# A nanobody against a Kordiimonas Mov34/MPN/PAD-1 family protein

The starting design is a 116-residue nanobody that sits against a helix of this Kordiimonas protein. Nothing here has been tested at the bench: the structures and all changes in binding are a model's predictions.

Target sequence, possibly one domain of the protein: MARVTIASGLIERLEEHARLWLPKEGCGLLLGNLRGPVTEVVDIAFSGNVTAQDPRKTFEIDPSLIIRLQKEARAGGLQIVGVWHSHPSGVAEPSETDKARSEVAGWVWIITGIQADICTTNAFLVSENDPHSFLPLSDI

Starting nanobody: EVKLVESGGGLVQPGGSLRLSCAASGSIVKIYLMGWYRQTPGKQRDLVADIEIDGITDYGDSVKGRFTISRDNTKNTVYLQMNSLKPEDTAVYYCYGLGSGAREYWGQGTQVTVSS

Folding the sequences together gives this model.
């Protein structure tokens, strides 16, 4: 069974960043390690939201960050294991756009819904068999 | 589906030159970084050179000054000009691409052999 562990304090950092980005979606890349069936999420690299569309409803990770982190991973650093973004709507679930844009099987998606000072953060594992299929993770 | 197709490998004498090319085929995708890695038996793949879509380049230390990477964004093709080849440049050379969503693409590899 695939398992995901989240470093202590990471969710709080994600929720704080979601607040800072309001009314726009915040986003970033999850960094960690792959240990057999376990994905260890140990850090976040926050990105500017460089979407050309409405940033209150969509996000795009800065390509420069992607390139830098992938080079660091190849040099023995933490790997990119997923993505985080926030939903100012308050809904902590992947949208149809999120599902359509998912391209990497096995990634972890963490989504923070934020509205009226209330944060809800959920995690999802992208199916190994279908990069557009998201499996909810319990007890993050 | 995006595929990377390499060409241009072969046998060359020390001091010679060789030009590799790699074309991305398939659906229209922005490939933010394209480049080349090489691997000898029993070792990890090492960066040879890469080039970002806007032309920023990076080179492995052992090839600086001898190899030149370039790309043609209209053809989604990357080129590696290899001059002053040495026996230690002998390896399988793999084309590499990094696309949106941090998806990685690898070519099948092409053998380069530098031998007298």
């Amino acid at each position: 069974m695939a398992r995901v562990t989240i470093a202590s304090g990471l969710i709080e950092r994600l929720e704080e960043h979601a607040r800072l980005w309001l009314p726009k979606e915040g986003c970033g890349l999850l960094l960690g390690n792959l240990r057999g069936p376990v994905t260890e999420v140990v850090d976040i690299a926050f990105s500017g939201n460089v979407t050309a569309q409405d940033p209150r409803k969509t996000f795009e990770i800065d390509p420069s960050l992607i390139i830098r982190l992938q080079k660091e991973a190849r040099a023995g650093g933490l790997q990119i294991v997923g993505v985080w973004h926030s939903h100012p709507s308050g809904v902590a679930e992947p949208s149809e756009t999120d599902k359509a844009r998912s391209e990497v099987a096995g990634w972890v998606w963490i989504i923070t819904g934020i509205q009226a000072d209330i944060c809800t953060t959920n995690a999802f594992l992208v199916s190994e068999n279908d990069p557009h299929s998201f499996l909810p993770l319990s007890d993050i | 589906e995006v595929k990377l197709v390499e060409s241009g490998g072969g046998l060359v004498q020390p001091g010679g030159s060789l030009r590799l090319s790699c074309a991305a085929s398939g659906s229209i995708v922005k490939i933010y970084l394209m480049g080349w890695y090489r691997q000898t038996p029993g070792k990890q793949r090492d960066l040879v050179a890469d080039i970002e879509i806007d032309g920023i380049t990076d080179y492995g230390d052992s090839v600086k000054g001898r190899f030149t990477i370039s790309r043609d964004n209209t053809k989604n093709t990357v080129y590696l000009q290899m001059n002053s080849l040495k026996p230690e440049d002998t390896a399988v050379y793999y084309c590499y691409g990094l696309g949106s969503g941090a998806r990685e693409y690898w070519g099948q590899g092409t053998q380069v052999t530098v031998s007298s």

Numbering is sequential along each chain and follows no antibody scheme.

The target helix presents Pro63, Ile66 and Ile67, then the polar Gln70, Lys71 and Arg74. The binder covers the nonpolar stretch with Tyr32 and Leu33 of CDR1, Glu52 of CDR2 and Leu98 of CDR3. Its Asp50 and Asp58 pair with Lys71, while Glu104 and framework Tyr37 meet Arg74. Beside the helix, binder Ala102 rests on target Trp107. Each variant is compared with the parent sequence, the best design up to that point.

## CDR2 and the basic end of the helix

The first variant combines Asp58Glu and Ser100Pro. Binder Asp58 forms a salt bridge with target Lys71, and Ser100 grazes target Glu103. Predicted affinity is higher, and both edits are carried forward. Glu58 keeps the bridge, Pro100 makes only glancing contact, and binder Arg103 gains a salt bridge to target Glu103. Proline may stiffen CDR3 in a useful shape, though this pair cannot separate that from glutamate's longer reach.

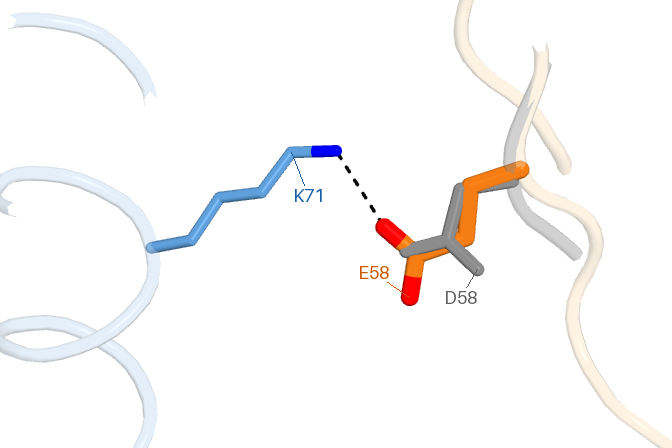
Asp58Glu beside target Lys71, with the old side chain gray, the new one orange and target residues blue. These views use one predicted model apiece and draw its polar contacts as dashes; the discussion ignores those that don't recur across predictions.

Asp50Arg reverses the charge of the binder's other partner for target Lys71. The variant underperforms badly in silico. The salt bridge is gone, Arg50 lies close to target Arg74, and binder Trp106 loses contact with that arginine. Trading attraction for repulsion is the likely cause.

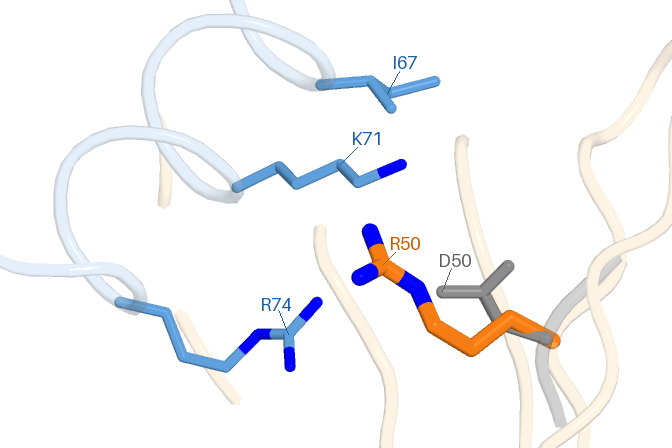
Asp50Arg with target Ile67, Lys71 and Arg74.

Next come Leu33Met, where the binder touches target Ile67, and Asp50Tyr, at the bridge to Lys71. Together they are predicted to weaken binding greatly. Met33 still meets Ile67, Tyr50 lies against Lys71 and hydrogen-bonds to it, and binder Glu52 picks up a bridge to the lysine. These contacts may be poor substitutes for a compact acid at 50, although methionine could share the blame.

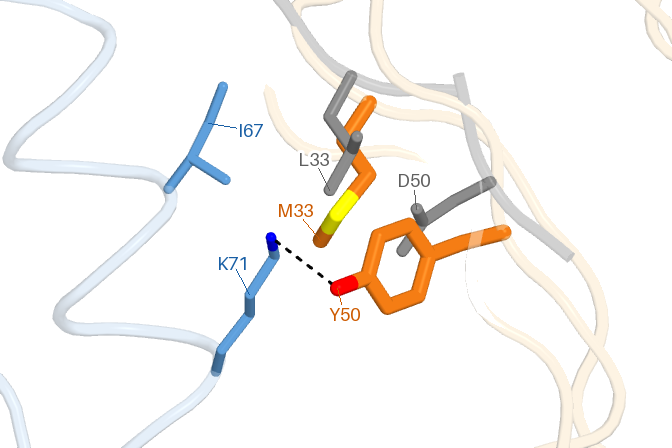
Leu33Met and Asp50Tyr with target Ile67 and Lys71.

## CDR1 and CDR3 along the helix

Leu33Pro alters the same contact with target Ile67, while Arg103Asn replaces the binder arginine paired with target Glu103. Predicted affinity is much lower, and the model cannot place this variant reliably. Proline could distort the backbone at the end of CDR1, and asparagine cannot form a salt bridge; either might matter.

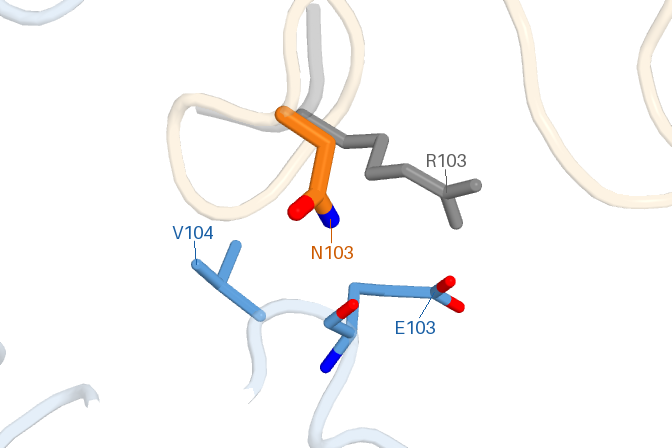
Arg103Asn near target Glu103 and Val104, with the variant laid onto the parent's pose.

Asp50Leu and Glu104Trp remove two binder acids, the first bridging target Lys71, the second bridging Arg74 and hydrogen-bonding to Gln70. This variant falls far below the parent in silico. The binder shifts: Trp104 reaches target Ile66, Ile80 and Trp107, Leu50 only skims Arg74, Glu58 switches its bridge from Lys71 to Arg74, and Leu98 leaves Gln70. The new nonpolar contacts apparently do not repay the disrupted pairing.

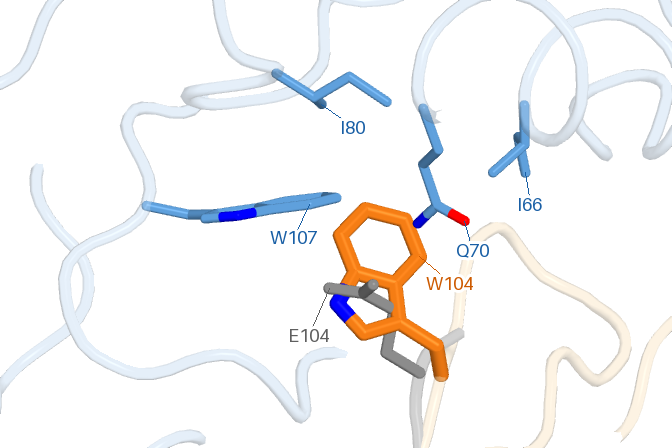
Glu104Trp with target Ile66, Gln70, Ile80 and Trp107, the old binder laid onto the new pose.

Lys30Tyr changes a binder residue with no consistent target contact, and Leu98Tyr changes one nestled against target Ile66, Ile67 and Gln70. The pair is predicted to weaken binding sharply. No dependable pose emerges, but the central location of 98 makes crowding by its new ring the more plausible cause.

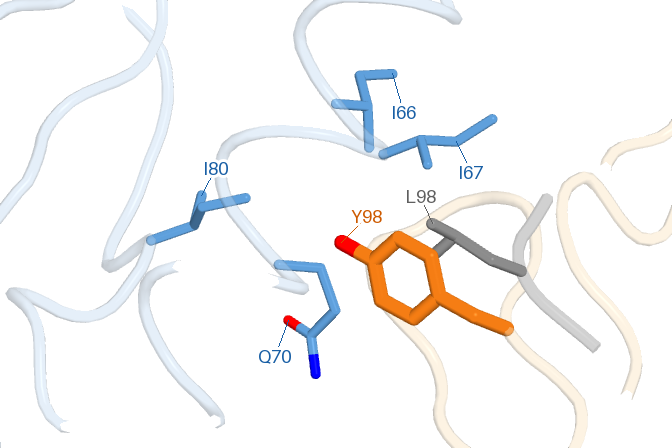
Leu98Tyr with target Ile66, Ile67, Gln70 and Ile80.

Glu52Asp shortens the binder side chain lying on target Ile67, and Glu104Gln neutralizes the one engaging Gln70 and Arg74. The variant outperforms the parent in silico, so both edits stay. Asp52 and Gln104 now just brush the target. Arg74 instead forms salt bridges with binder Asp50 and Glu58, and exchanges contact with Trp106 for framework Leu47. This regrouping may help, as may drawing a carboxylate back from nonpolar Ile67.

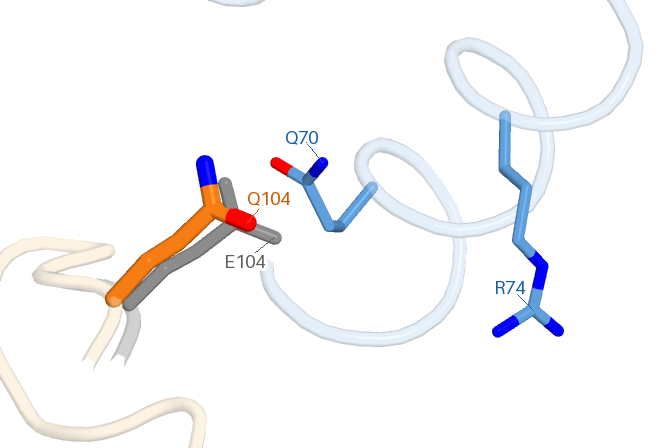
Glu104Gln with target Gln70 and Arg74.

## The middle of the interface

Asp50Glu lengthens the binder acid now shared by target Lys71 and Arg74, and Gly99Ile adds bulk where the binder grazes Ile66. Predicted affinity drops steeply, leaving the pose uncertain. Since the charge is preserved, the trouble is probably geometric: either the acid is too long or CDR3 cannot accommodate a branched residue at 99.

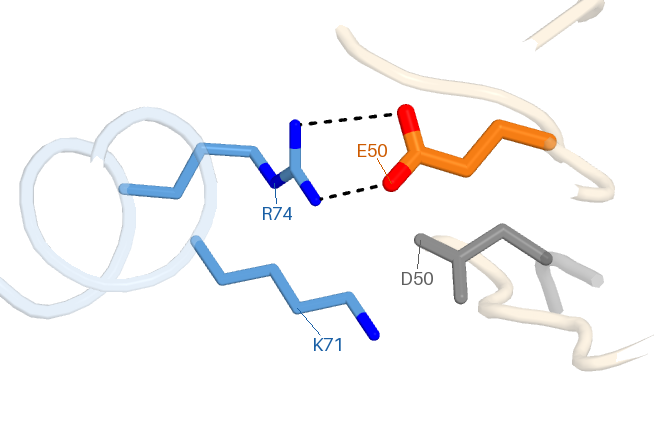
Asp50Glu with target Lys71 and Arg74.

Leu98Pro replaces the binder's contact with target Ile66, Ile67 and Gln70, alongside Gln104Ile at a light contact with Gln70. In silico the variant underperforms by a wide margin and has no well-defined placement. Proline would remove both leucine's reach and a backbone hydrogen-bond donor, though isoleucine's part is unknown.

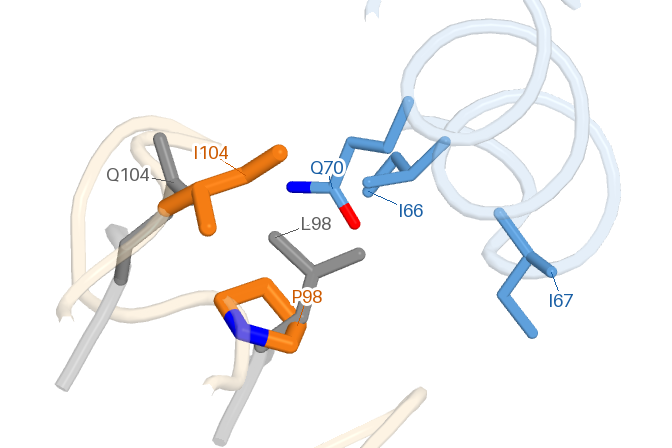
Leu98Pro and Gln104Ile with target Ile66, Ile67 and Gln70.

Pro100Ser and Gln104Glu restore two starting residues. In the parent, binder Pro100 has no persistent contact and Gln104 skims target Gln70. The reversion is predicted to weaken binding considerably. Glu104 regains Gln70 and Arg74, and binder Tyr32 hydrogen-bonds to target Glu60, but Leu33 leaves Lys71, Leu47 leaves Arg74, and Tyr37 loses its hydrogen bond to Arg74. A looser CDR3 or a competing acid could be unsettling the interface.

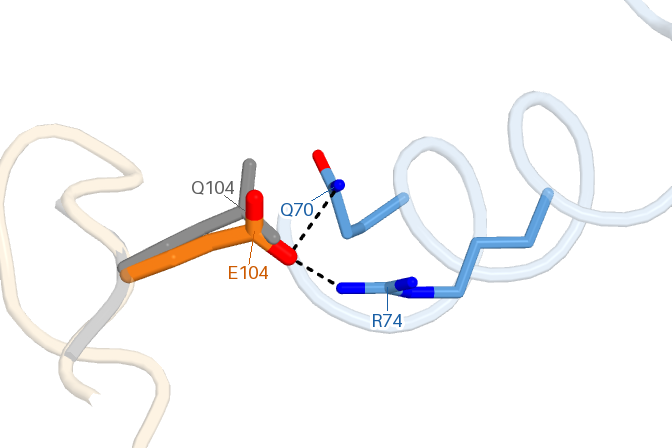
Gln104Glu with target Gln70 and Arg74.

Leu98Phe and Gly99Tyr put adjacent rings where the binder meets target Ile66, with Leu98 also covering Ile67 and Gln70. Predicted affinity is far lower. The model settles on no trustworthy complex, consistent with too little room against the helix.

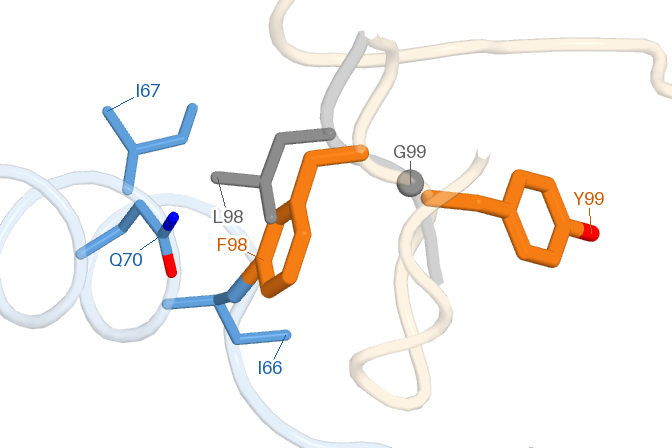
Leu98Phe and Gly99Tyr with target Ile66, Ile67 and Gln70.

Leu98Thr changes that leucine alone, putting a small polar side chain at the binder's contact with target Ile66, Ile67 and Gln70. It underperforms heavily in silico. Thr98 hydrogen-bonds to Gln70, as does the backbone of binder Ala102, but it reaches neither isoleucine, and Arg74 parts from binder Leu47, Asp50 and Glu58. Leucine thus seems both to bury the nonpolar patch and to hold the binder in register.

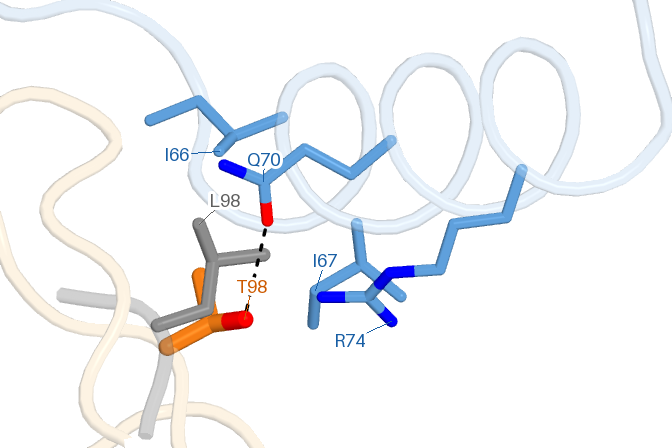
Leu98Thr with target Ile66, Ile67, Gln70 and Arg74.

## The CDR3 tip and its flanks

Tyr96Arg and Gly101Arg replace binder residues making faint contacts, the first with target Gln70, the second with Ile66, Val104 and Trp107. They are predicted to weaken binding markedly. Arg96 hydrogen-bonds to Gln70 but approaches target Arg74; the binder's Arg101 bridges target Glu60 but lies against the target's own Arg101. Binder Leu33 and Tyr37 also lose packing. Repulsion probably outweighs the new bonds.

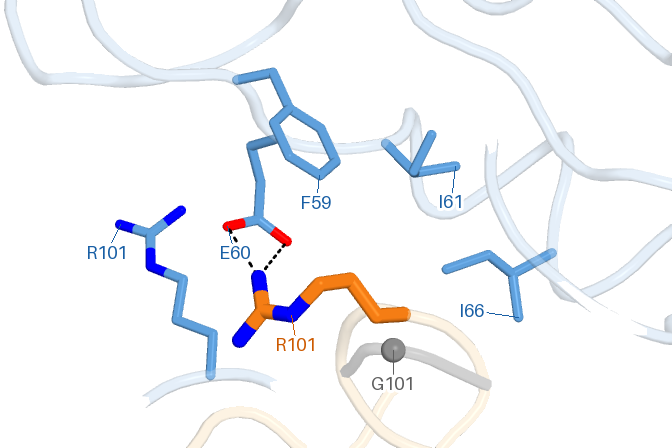
Gly101Arg with target Phe59, Glu60, Ile61, Ile66 and Arg101.

Leu98Arg brings a charge to the binder's contact with target Ile66, Ile67 and Gln70, while Ala102Trp enlarges the residue resting on Trp107. Predicted affinity is much lower, and the binding geometry is unresolved. Burying a charge or overfilling the space beside Trp107 could each account for it.

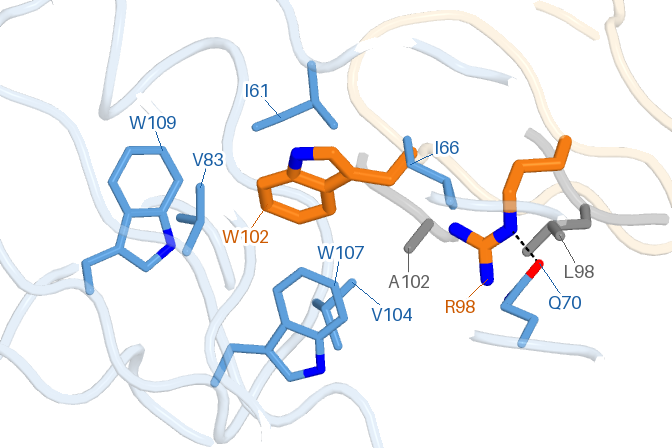
Leu98Arg and Ala102Trp with target residues including Ile66, Gln70, Trp107 and Trp109.

Another variant pairs Asp50Tyr, at the binder's bridges to target Lys71 and Arg74, with Ala102Met, next to Trp107. It too underperforms severely in silico, without a credible pose. Losing the acid may be explanation enough, so this says little about methionine.

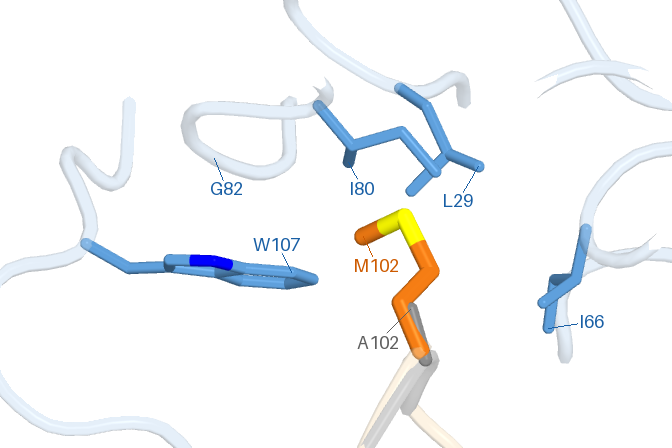
Ala102Met with target Ile66, Ile80 and Trp107, the variant laid onto the parent's pose.

Gly101Leu, by itself, adds a side chain where the binder only brushes target Ile66, Val104 and Trp107. It is predicted to strengthen binding and joins the parent sequence. Leu101 lies against target Phe59, Arg101 and Trp109, and binder Ala102 gains contact with Ile80. Leucine appears to fill a largely nonpolar recess that glycine leaves empty, without the charge that arginine brings.

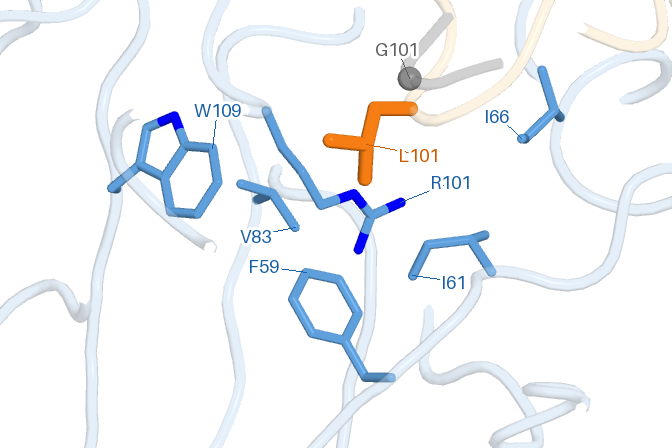
Gly101Leu with target Phe59, Ile61, Ile66, Val83, Arg101 and Trp109.

Arg103Lys and Tyr105His both concern target Glu103, which binder Arg103 bridges and Tyr105 grazes. Predicted affinity is essentially unchanged, and neither edit is kept. Lys103 stays against the glutamate and hydrogen-bonds to its backbone, His105 makes no lasting contact, and binder Ala102 loses Ile80. This edge seems to tolerate some rearrangement.

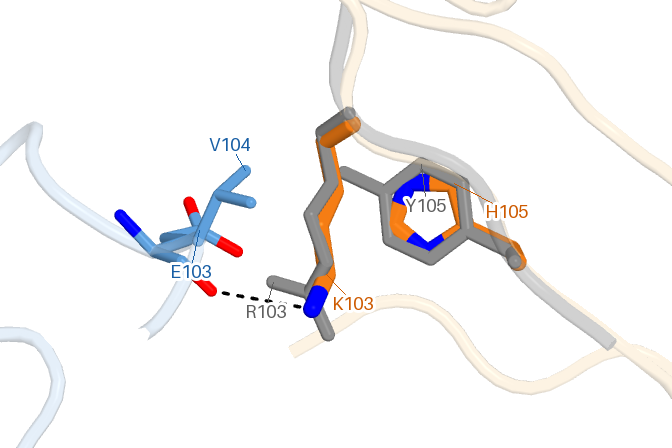
Arg103Lys and Tyr105His with target Glu103 and Val104.

Ile28Val trims a binder residue with no regular target contact, and Gln104Glu restores the acid where glutamine skims target Gln70. The variant performs about level with the parent in silico and is not adopted. Val28 stays clear, while Glu104 hydrogen-bonds to Gln70 and takes Arg74 from binder Leu47, Asp50 and Glu58. The two arrangements look comparable, which suggests that the earlier double reversion suffered mainly from losing Pro100, though the parent has since gained Leu101.

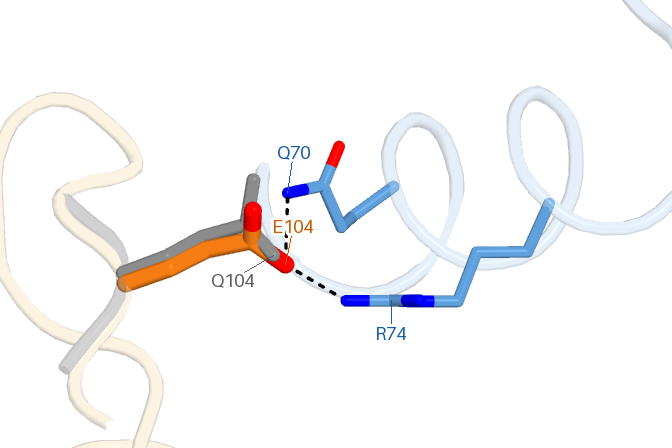
Gln104Glu with target Gln70 and Arg74.

## The assembled interface

The best design overall carries Glu52Asp, Asp58Glu, Ser100Pro, Gly101Leu and Glu104Gln. It far outperforms the starting nanobody in silico, and its interface is modelled with confidence.

Final sequence: EVKLVESGGGLVQPGGSLRLSCAASGSIVKIYLMGWYRQTPGKQRDLVADIDIDGITEYGDSVKGRFTISRDNTKNTVYLQMNSLKPEDTAVYYCYGLGPLARQYWGQGTQVTVSS

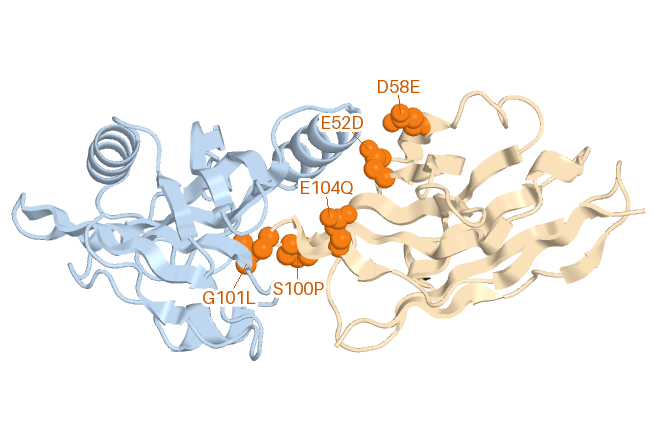
The final complex, with the target pale blue, the binder pale orange and side chains that differ from the start as orange spheres.

The predictions favor a binder that covers the nonpolar stretch of the helix and offers acids to its basic end. Binder Tyr32, Leu33 and Leu98 cover target Pro63, Ile66 and Ile67, and position 98 wants a medium-sized aliphatic side chain: every variant replacing its leucine fares much worse. Target Lys71 and Arg74 are matched by a short acid at 50 and glutamate at 58, with binder Tyr37 and Leu47 flanking the arginine.

At the CDR3 tip, the predictions favor leucine at 101, reaching target Phe59 and Trp109. They also support proline at 100 and keeping Gly99 and Ala102 small, though those positions change only alongside other edits. Arginine or lysine at 103 suits target Glu103, and either glutamine or glutamate serves at 104 in the final setting.

The things to avoid are positive charge near target Arg74 or Arg101, loss of the acid at binder position 50, and rings, proline or polar groups at 98. New hydrogen bonds bring no predicted gain here when they come at the cost of that central packing or charge pairing.